Researcher: The target is a DUF1499 domain-containing protein from an unclassified Curtobacterium: MRSSPWPSPASDEVEFRASAVLDVRRADEPVEALGARAIREALARPGWTHVVADQPWLYADDNEGRVLEALYEDCGICVNLTRFLLSTGSVIVDLQMRASVRDRFRVESLFEMIAGSLSVQEDR

The starting nanobody is: EVQVVESGGGLVQPGGSLRLSCAASGFTYDSDDDNLAWYRQAPGNQHERVAVINERGRSYYPDSVKGRFTISRDNAKNTGYLQMNSLKSEDTAVYYCARLTLGNDRGGLGQYWGQGTQVTVSS

This is the structural model for those sequences.
């Protein structure tokens, strides 16, 4: 049994907490370059990383961006990163969603709902 | 097993029309969001996306085909269509359908491609 100075909220098993992090920043490069940058950032991690997908994505208001999927190891846990990049012309929206591959299926519907909210930001 | 199958390609004269179909089957996960896209590749060239449509029916076309090509989808049949009008010789290529999903039954993004259908526009 592994111990710590503070009790874990779960059992003795190692956990990876799922997260969704949204960043909005001033557009400083074309959306085409965002994919390459995201891949470089993923591969710059310590340890191994496998980029599983890098594909264009049409969001709801004709804004084209990219979606990226990568797998990496964090303290013995295989983590799925899905990253959604959208440019509105003046700002870049960058949504990063992480979950262990064990838990990712359980949160898939929630993650799709969060990402789909990006797809409907503009009125029709 | 997920399968994506294109059909409707062929030989046509300049100014003519073709309608391509893209039938998809074998999905075991009902993704809430996807994009359906058509790409083309002429010999010696990289893939060019010529149309994309999201699940809400919004679509996008590059200038090279805008006004001539129309993408549509029938979600109940998991089938997409590309109506190509006013065809030109430079439209000659193999056309590929791609289905791109936000989720899949393994968790993560789905990307599914067909094997392509030839479109030849010759005078």
């Amino acid at each position: 049994m592994r111990s710590s100075p503070w009790p874990s909220p779960a059992s003795d098993e190692v956990e990876f907490r799922a997260s969704a992090v949204l960043d909005v920043r001033r557009a400083d490069e074309p959306v085409e370059a965002l994919g390459a940058r995201a891949i470089r950032e993923a591969l710059a991690r310590p340890g191994w990383t496998h980029v599983v997908a890098d594909q264009p994505w049409l969001y709801a208001d004709d804004n084209e961006g990219r979606v990226l999927e990568a797998l990496y190891e964090d303290c013995g846990i295989c983590v799925n990163l899905t990253r959604f990049l959208l440019s509105t012309g003046s700002v870049i929206v960058d949504l990063q969603m992480r979950a262990s591959v064990r838990d990712r299926f359980r949160v898939e519907s929630l993650f799709e709902m969060i990402a789909g909210s990006l797809s409907v930001q503009e009125d029709r | 097993e997920v399968q994506v199958v294109e059909s409707g390609g062929g030989l046509v004269q300049p100014g003519g029309s073709l309608r391509l179909s893209c039938a998809a089957s074998g999905f075991t996960y009902d993704s809430d969001d996807d994009n359906l896209a058509w790409y083309r590749q002429a010999p010696g060239n990289q893939h060019e996306r010529v149309a994309v449509i999201n699940e809400r029916g919004r679509s996008y076309y590059p200038d090279s085909v805008k006004g001539r090509f129309t993408i549509s989808r029938d979600n109940a049949k998991n089938t997409g269509y590309l109506q190509m009008n006013s065809l030109k010789s430079e439209d000659t290529a193999v056309y590929y359908c791609a289905r791109l999903t936000l989720g899949n039954d393994r968790g993560g993004l789905g990307q599914y491609w067909g094997q392509g259908t030839q479109v030849t526009v010759s005078s």

How does it sit, numbering each chain sequentially rather than by an antibody scheme?

Modeller: All structures and outcomes here are computed and would need confirming by experiment. Binder Y29, S31 and D32 in CDR1 meet a target helix at E112, while the CDR3 backbone hydrogen-bonds to target E108 and E112. On the target's strands, binder N35, V52, L100 and L102 gather around W57 and L58, and binder L109 lies against V67, E69 and T82. Binder R49 and R58 form salt bridges with target E64 and D62, respectively.

Researcher: Binder G103 in CDR3 hydrogen-bonds through its backbone to target E112. Following G103→E, how does binding compare with the start, our first reference?

Modeller: It is predicted to be worse, and no reliable pose emerges. Glutamate may be repelled by target E108 and E112, or the loop may need glycine's flexibility.

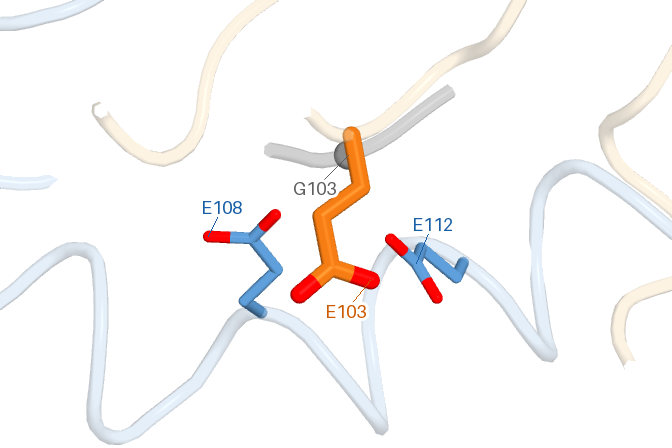
Binder G103→E near target E108 and E112, with the old side chain gray, the new one orange and target residues blue. These views use one predicted model apiece and draw its polar contacts as dashes; the text follows the consensus of the predictions, so the two can differ.

Researcher: Binder D33 in CDR1 only grazes target W57 and G116. Does D33→F disrupt association?

Modeller: No, predicted association is greatly promoted, and this becomes the reference. The ring rests against target E112, M113 and G116, with a backbone hydrogen bond to E112. Elsewhere, binder L109 reaches target F84, and binder Q111 bonds to target V52's backbone. Glycine leaves room on the helix that a ring probably fills well, and removing a charge near target E112 may also help.

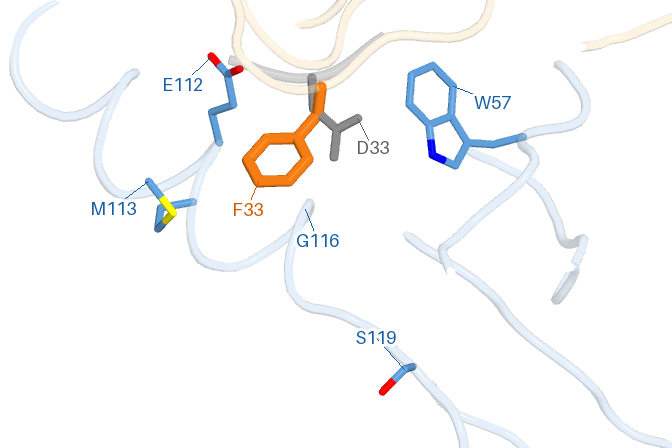
Binder D33→F with target W57, E112, M113, G116 and S119.

Researcher: Binder Y60 in CDR2 brushes target L58 and E64, and binder D105 in CDR3 brushes target F105. With Y60→A and D105→E, would binding get stronger?

Modeller: Yes, it is expected to, and both join the reference. Their contacts stay marginal, and binder F33 loses its backbone bond to target E112. The contacts don't explain the gain, and neither change can be credited alone.

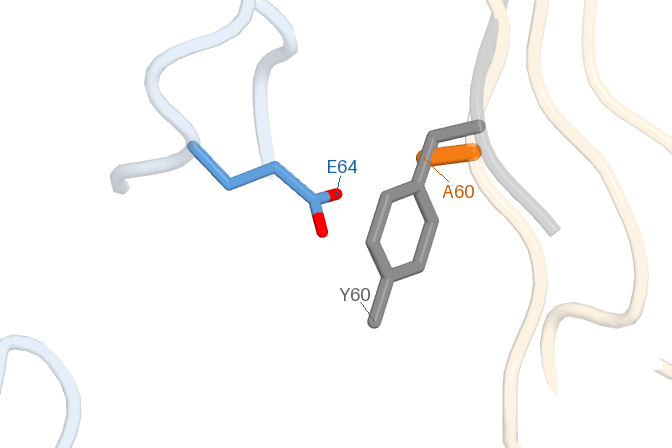
Binder Y60→A beside target E64.

Researcher: Binder N35 in CDR1 lies against target W57 and L58, hydrogen-bonding to the latter's backbone. Binder R106 in CDR3 skims target F105. Suppose I claim that N35→M with R106→E makes a better binder. Do you agree?

Modeller: I disagree; predicted binding is far worse, with no dependable pose. Methionine cannot replace asparagine's hydrogen bond, and glutamate adds negative charge near an acidic helix. Either could be responsible.

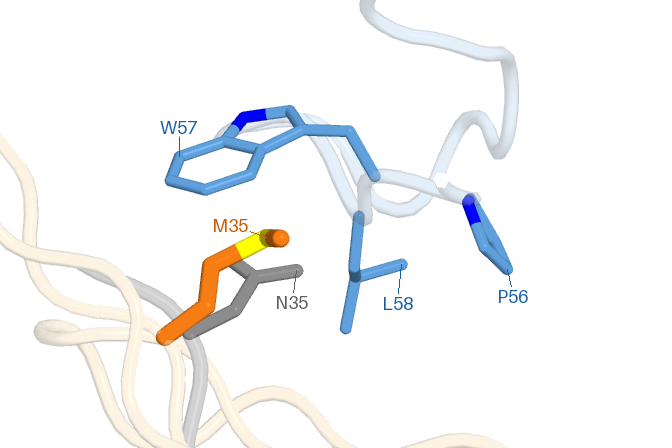
Binder N35→M, overlaid on the earlier design's pose, with target P56, W57 and L58.

Researcher: Binder F33 now rests against target E112 and G116. Does F33→N make the binder weaker?

Modeller: Yes, weaker in the prediction. Asparagine makes a backbone bond to target E112 but loses the ring's packing. Binder Y29 and A60 gain contacts, while binder G108 loses its bond to target E108. Covering the helix seems to matter more than a backbone bond at position 33.

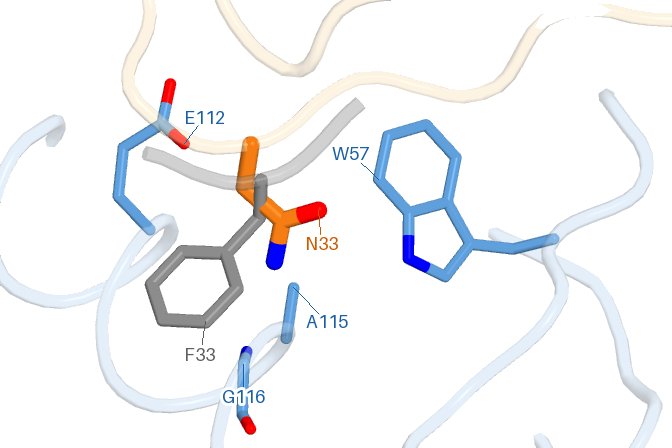
Binder F33→N with target W57, E112, A115 and G116.

Researcher: Binder S59 in CDR2 has only glancing contact with target L58. After S59→M, how does binding compare with the reference?

Modeller: It is computed to be comparable, so serine stays. Methionine merely brushes target L58 and D62, probably burying too little to matter. Binder Q111 gains contact with target A53, while binder L102 loses target F84.

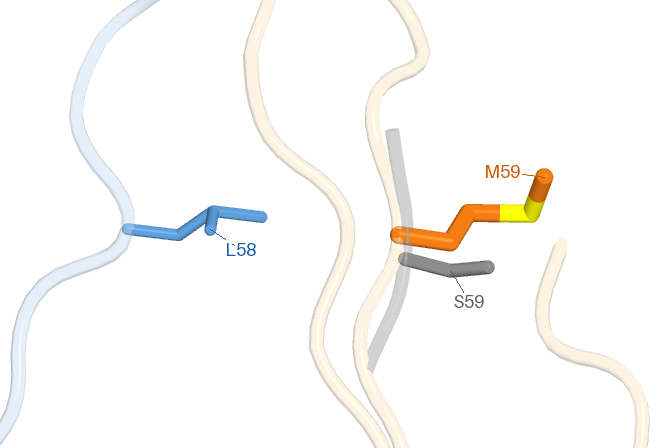
Binder S59→M beside target L58.

Researcher: Binder N54 in CDR2 sits against target L58 and hydrogen-bonds to the backbone of target Y59. Does N54→M disrupt association?

Modeller: Yes, predicted association is severely disrupted, and the binder cannot be placed reliably. A short amide probably suits this strand's exposed backbone, whereas methionine is longer and cannot bond in the same way.

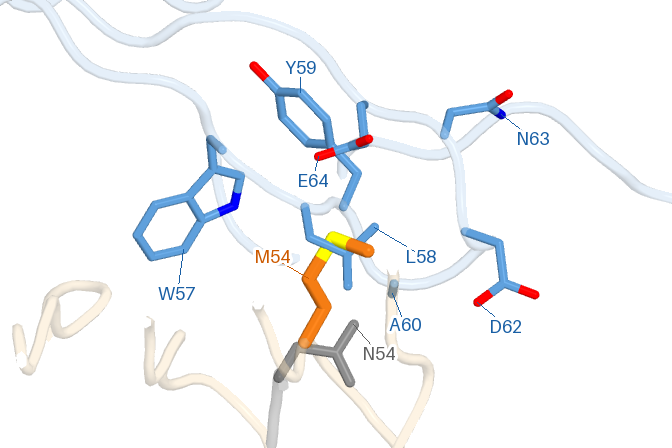
Binder N54→M, overlaid on the earlier design's pose, with target W57, L58, Y59 and A60.

Researcher: Binder Y29 in CDR1 leans on target E108 and hydrogen-bonds to target E112. Would Y29→K strengthen binding?

Modeller: No, it is expected to weaken instead. Lysine forms a salt bridge with target E108 but gives up tyrosine's contacts. Other contacts shift both ways, with binder G108 losing its bond to target E108. An exposed charge pair may be poor compensation for a ring that both packs and hydrogen-bonds.

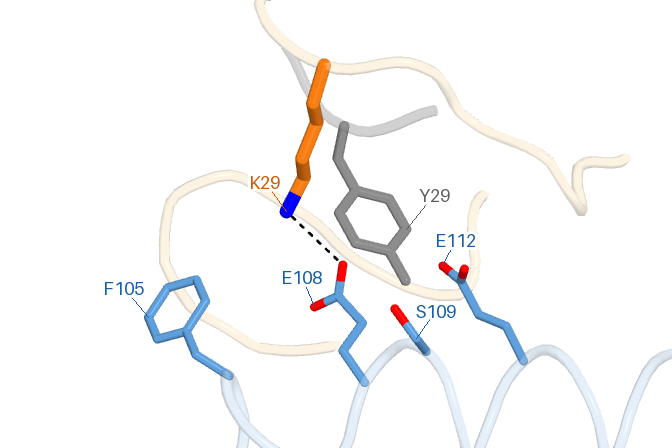
Binder Y29→K with target F105, E108, S109 and E112.

Researcher: Binder F33 covers target E112 and G116. Binder L109 in CDR3 touches target V67 and E69, with a backbone bond to E69. Would you agree that F33→V with L109→W binds better?

Modeller: No; it is modelled to bind worse. Valine contacts target W57, E112, A115 and G116. Tryptophan touches target V52 and E69, but loses V67 and the backbone bond, and several other contacts shift. Valine may be too small or tryptophan too bulky; this variant cannot separate the two.

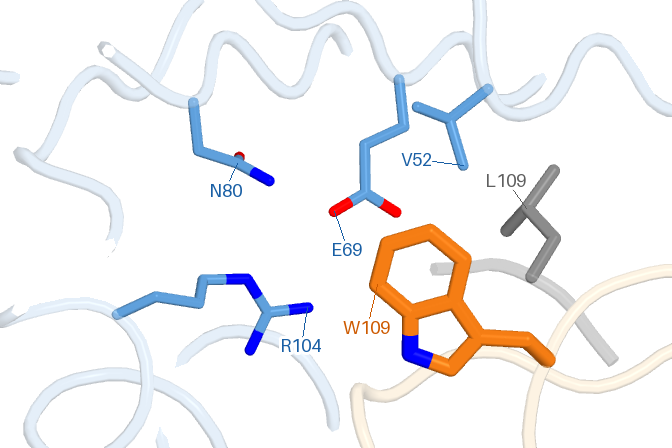
Binder L109→W, with the old binder overlaid on the new pose, near target V52, E69, N80 and R104.

Researcher: Binder F33 still lies over target E112 and G116. Does F33→Y weaken binding?

Modeller: No, predicted binding is about unchanged, and phenylalanine stays. Tyrosine covers the same residues, suggesting that the ring does the work and the hydroxyl adds little.

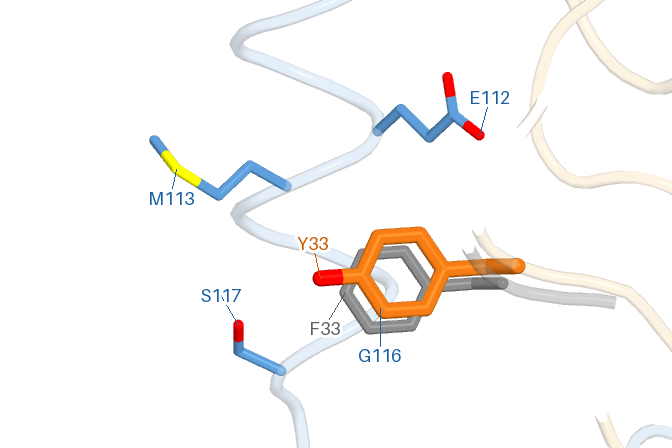
Binder F33→Y with target E112, M113, G116 and S117.

Researcher: Binder D34 in CDR1 grazes target W57, as binder R106 does target F105. Following D34→M and R106→L, how does the variant compare?

Modeller: It is predicted to bind worse than the reference. Both new side chains remain peripheral. Binder A60 gains contact with target L58, and binder Y29 loses its packing against target E108. These small shifts offer no clear explanation, and neither change can be singled out.

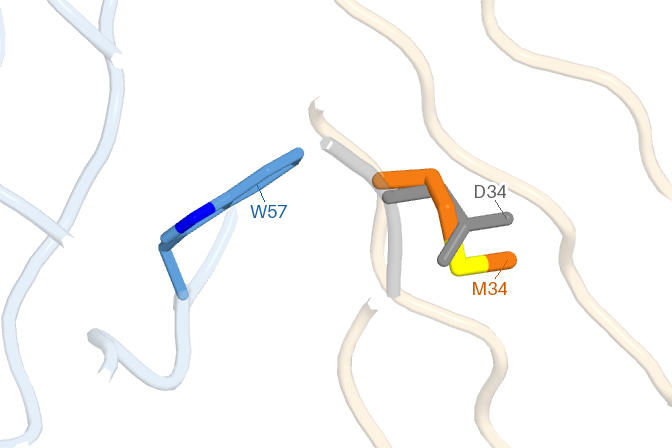
Binder D34→M beside target W57.

Researcher: Binder R58 in CDR2 lies against target D62 and forms a salt bridge with it. Does R58→E disrupt association?

Modeller: No, computed association is promoted, making this the reference. Glutamate fits against target A60, D61 and D62 and hydrogen-bonds to D61's backbone. Binder F33 regains its backbone bond to target E112, and binder Q111 touches target A53. The fit against this loop apparently outweighs repulsion from its aspartates.

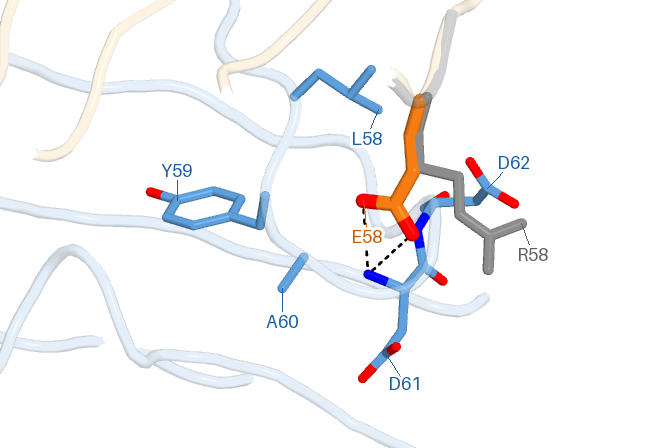
Binder R58→E with target L58, Y59, A60, D61 and D62.

Researcher: Binder G108 in CDR3 bonds through its backbone to target E108. If the binder carried G108→W, would binding get stronger?

Modeller: No, it is predicted to weaken. Tryptophan reaches target E69, N80, R104, V107 and F111, hydrogen-bonding to N80. However, the original backbone bond disappears, and binder F33, L109 and Q111 lose contacts. Accommodating the ring probably disturbs the surrounding fit.

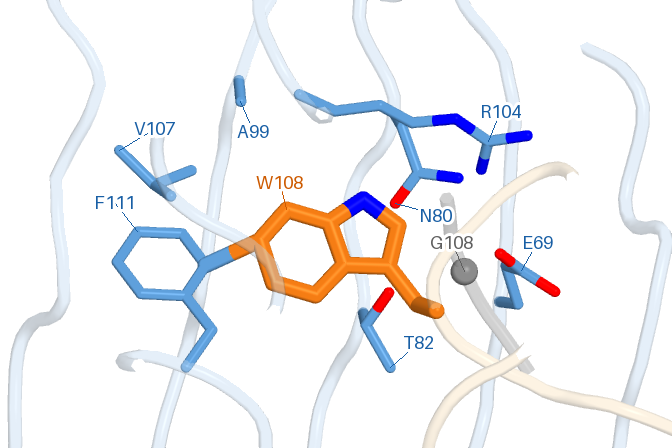
Binder G108→W with target E69, N80, R104, V107 and F111.

Researcher: Binder T101 in CDR3 hardly meets target W57. Take the claim that T101→L binds better than the reference. Agree or disagree?

Modeller: Disagree; modelled binding is far worse. Leucine also hardly meets target W57, but CDR1 contacts rearrange. Binder Y29 loses target E108 and E112, while binder F33 loses its backbone bond and picks up target W57, Y59 and F84. Threonine may support the arrangement of the binder's own loops.

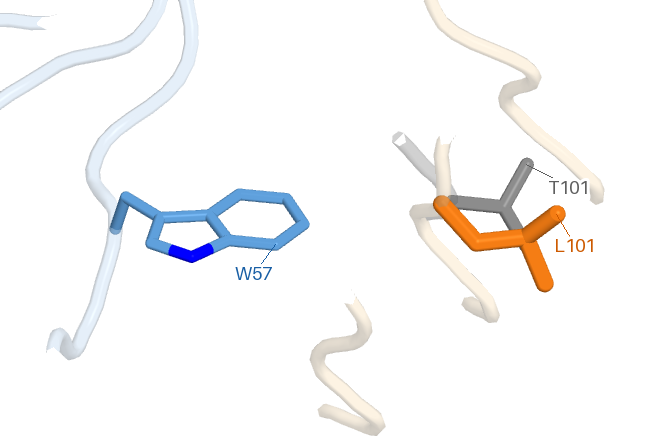
Binder T101→L beside target W57.

Researcher: Binder N35 contacts target W57 and L58 and bonds to L58's backbone. Does N35→M alone make the binder weaker?

Modeller: Yes, far weaker by prediction, again without a trustworthy pose. This change is thus damaging without R106→E, probably because it removes the hydrogen bond and crowds the strand.

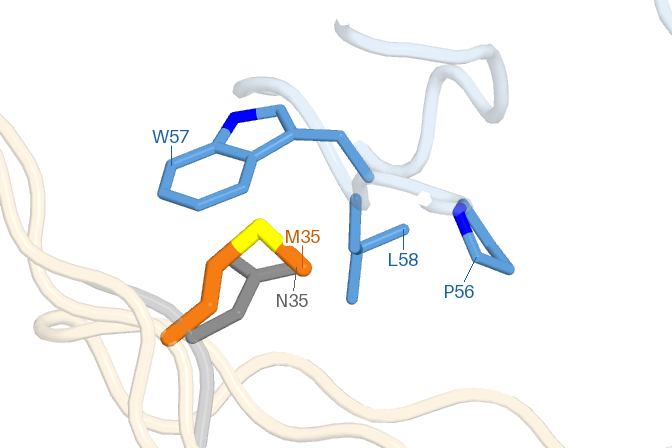
Binder N35→M, overlaid on the earlier design's pose, beside target P56, W57 and L58.

Researcher: Binder E58 lies along target A60, D61 and D62, bonding to D61's backbone. Following E58→S, how does binding compare?

Modeller: It is expected to be worse, so glutamate stays. Serine only skims target L58 and D62, and binder R56 loses its contact with target A60 and salt bridge with target D61. Serine seems too short to engage the loop, suggesting that glutamate contributes more than the removal of arginine.

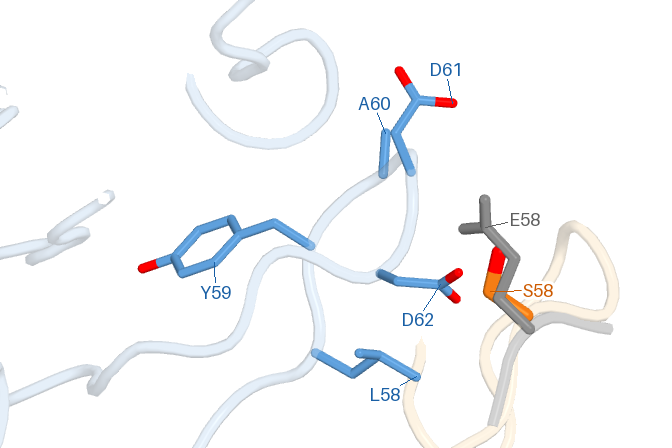
Binder E58→S with target L58, Y59, A60, D61 and D62.

Researcher: Which design comes out best overall?

Modeller: The one carrying D33→F, R58→E, Y60→A and D105→E, which has a confidently modelled interface and is predicted to bind far better than the start: EVQVVESGGGLVQPGGSLRLSCAASGFTYDSDFDNLAWYRQAPGNQHERVAVINERGESAYPDSVKGRFTISRDNAKNTGYLQMNSLKSEDTAVYYCARLTLGNERGGLGQYWGQGTQVTVSS

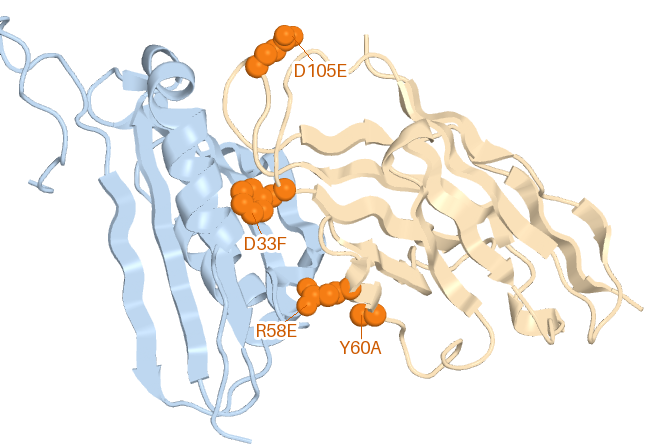
The final complex, with the target pale blue, the binder pale orange and side chains that differ from the start as orange spheres.

Researcher: What does this target want from a binder?

Modeller: Along the target's helix, the predictions favor aromatic rings: phenylalanine or tyrosine at binder position 33 over target E112 and G116, and binder Y29 beside target E108 and E112. Along the strand, they favor the short amides of binder N35 and N54, bonded to the backbone of target L58 and Y59. At binder position 58, glutamate is preferred to arginine or serine, despite the acidic target loop.

In CDR3, they favor keeping binder G103, G108 and T101. Binder L100, L102 and L109 supply hydrophobic contact with the strands, though no variant isolates their contributions. The predictions argue against methionine at either asparagine, bulky replacements for those glycines, and choosing residues by charge alone. They also caution against assuming that a residue with little target contact is free to change.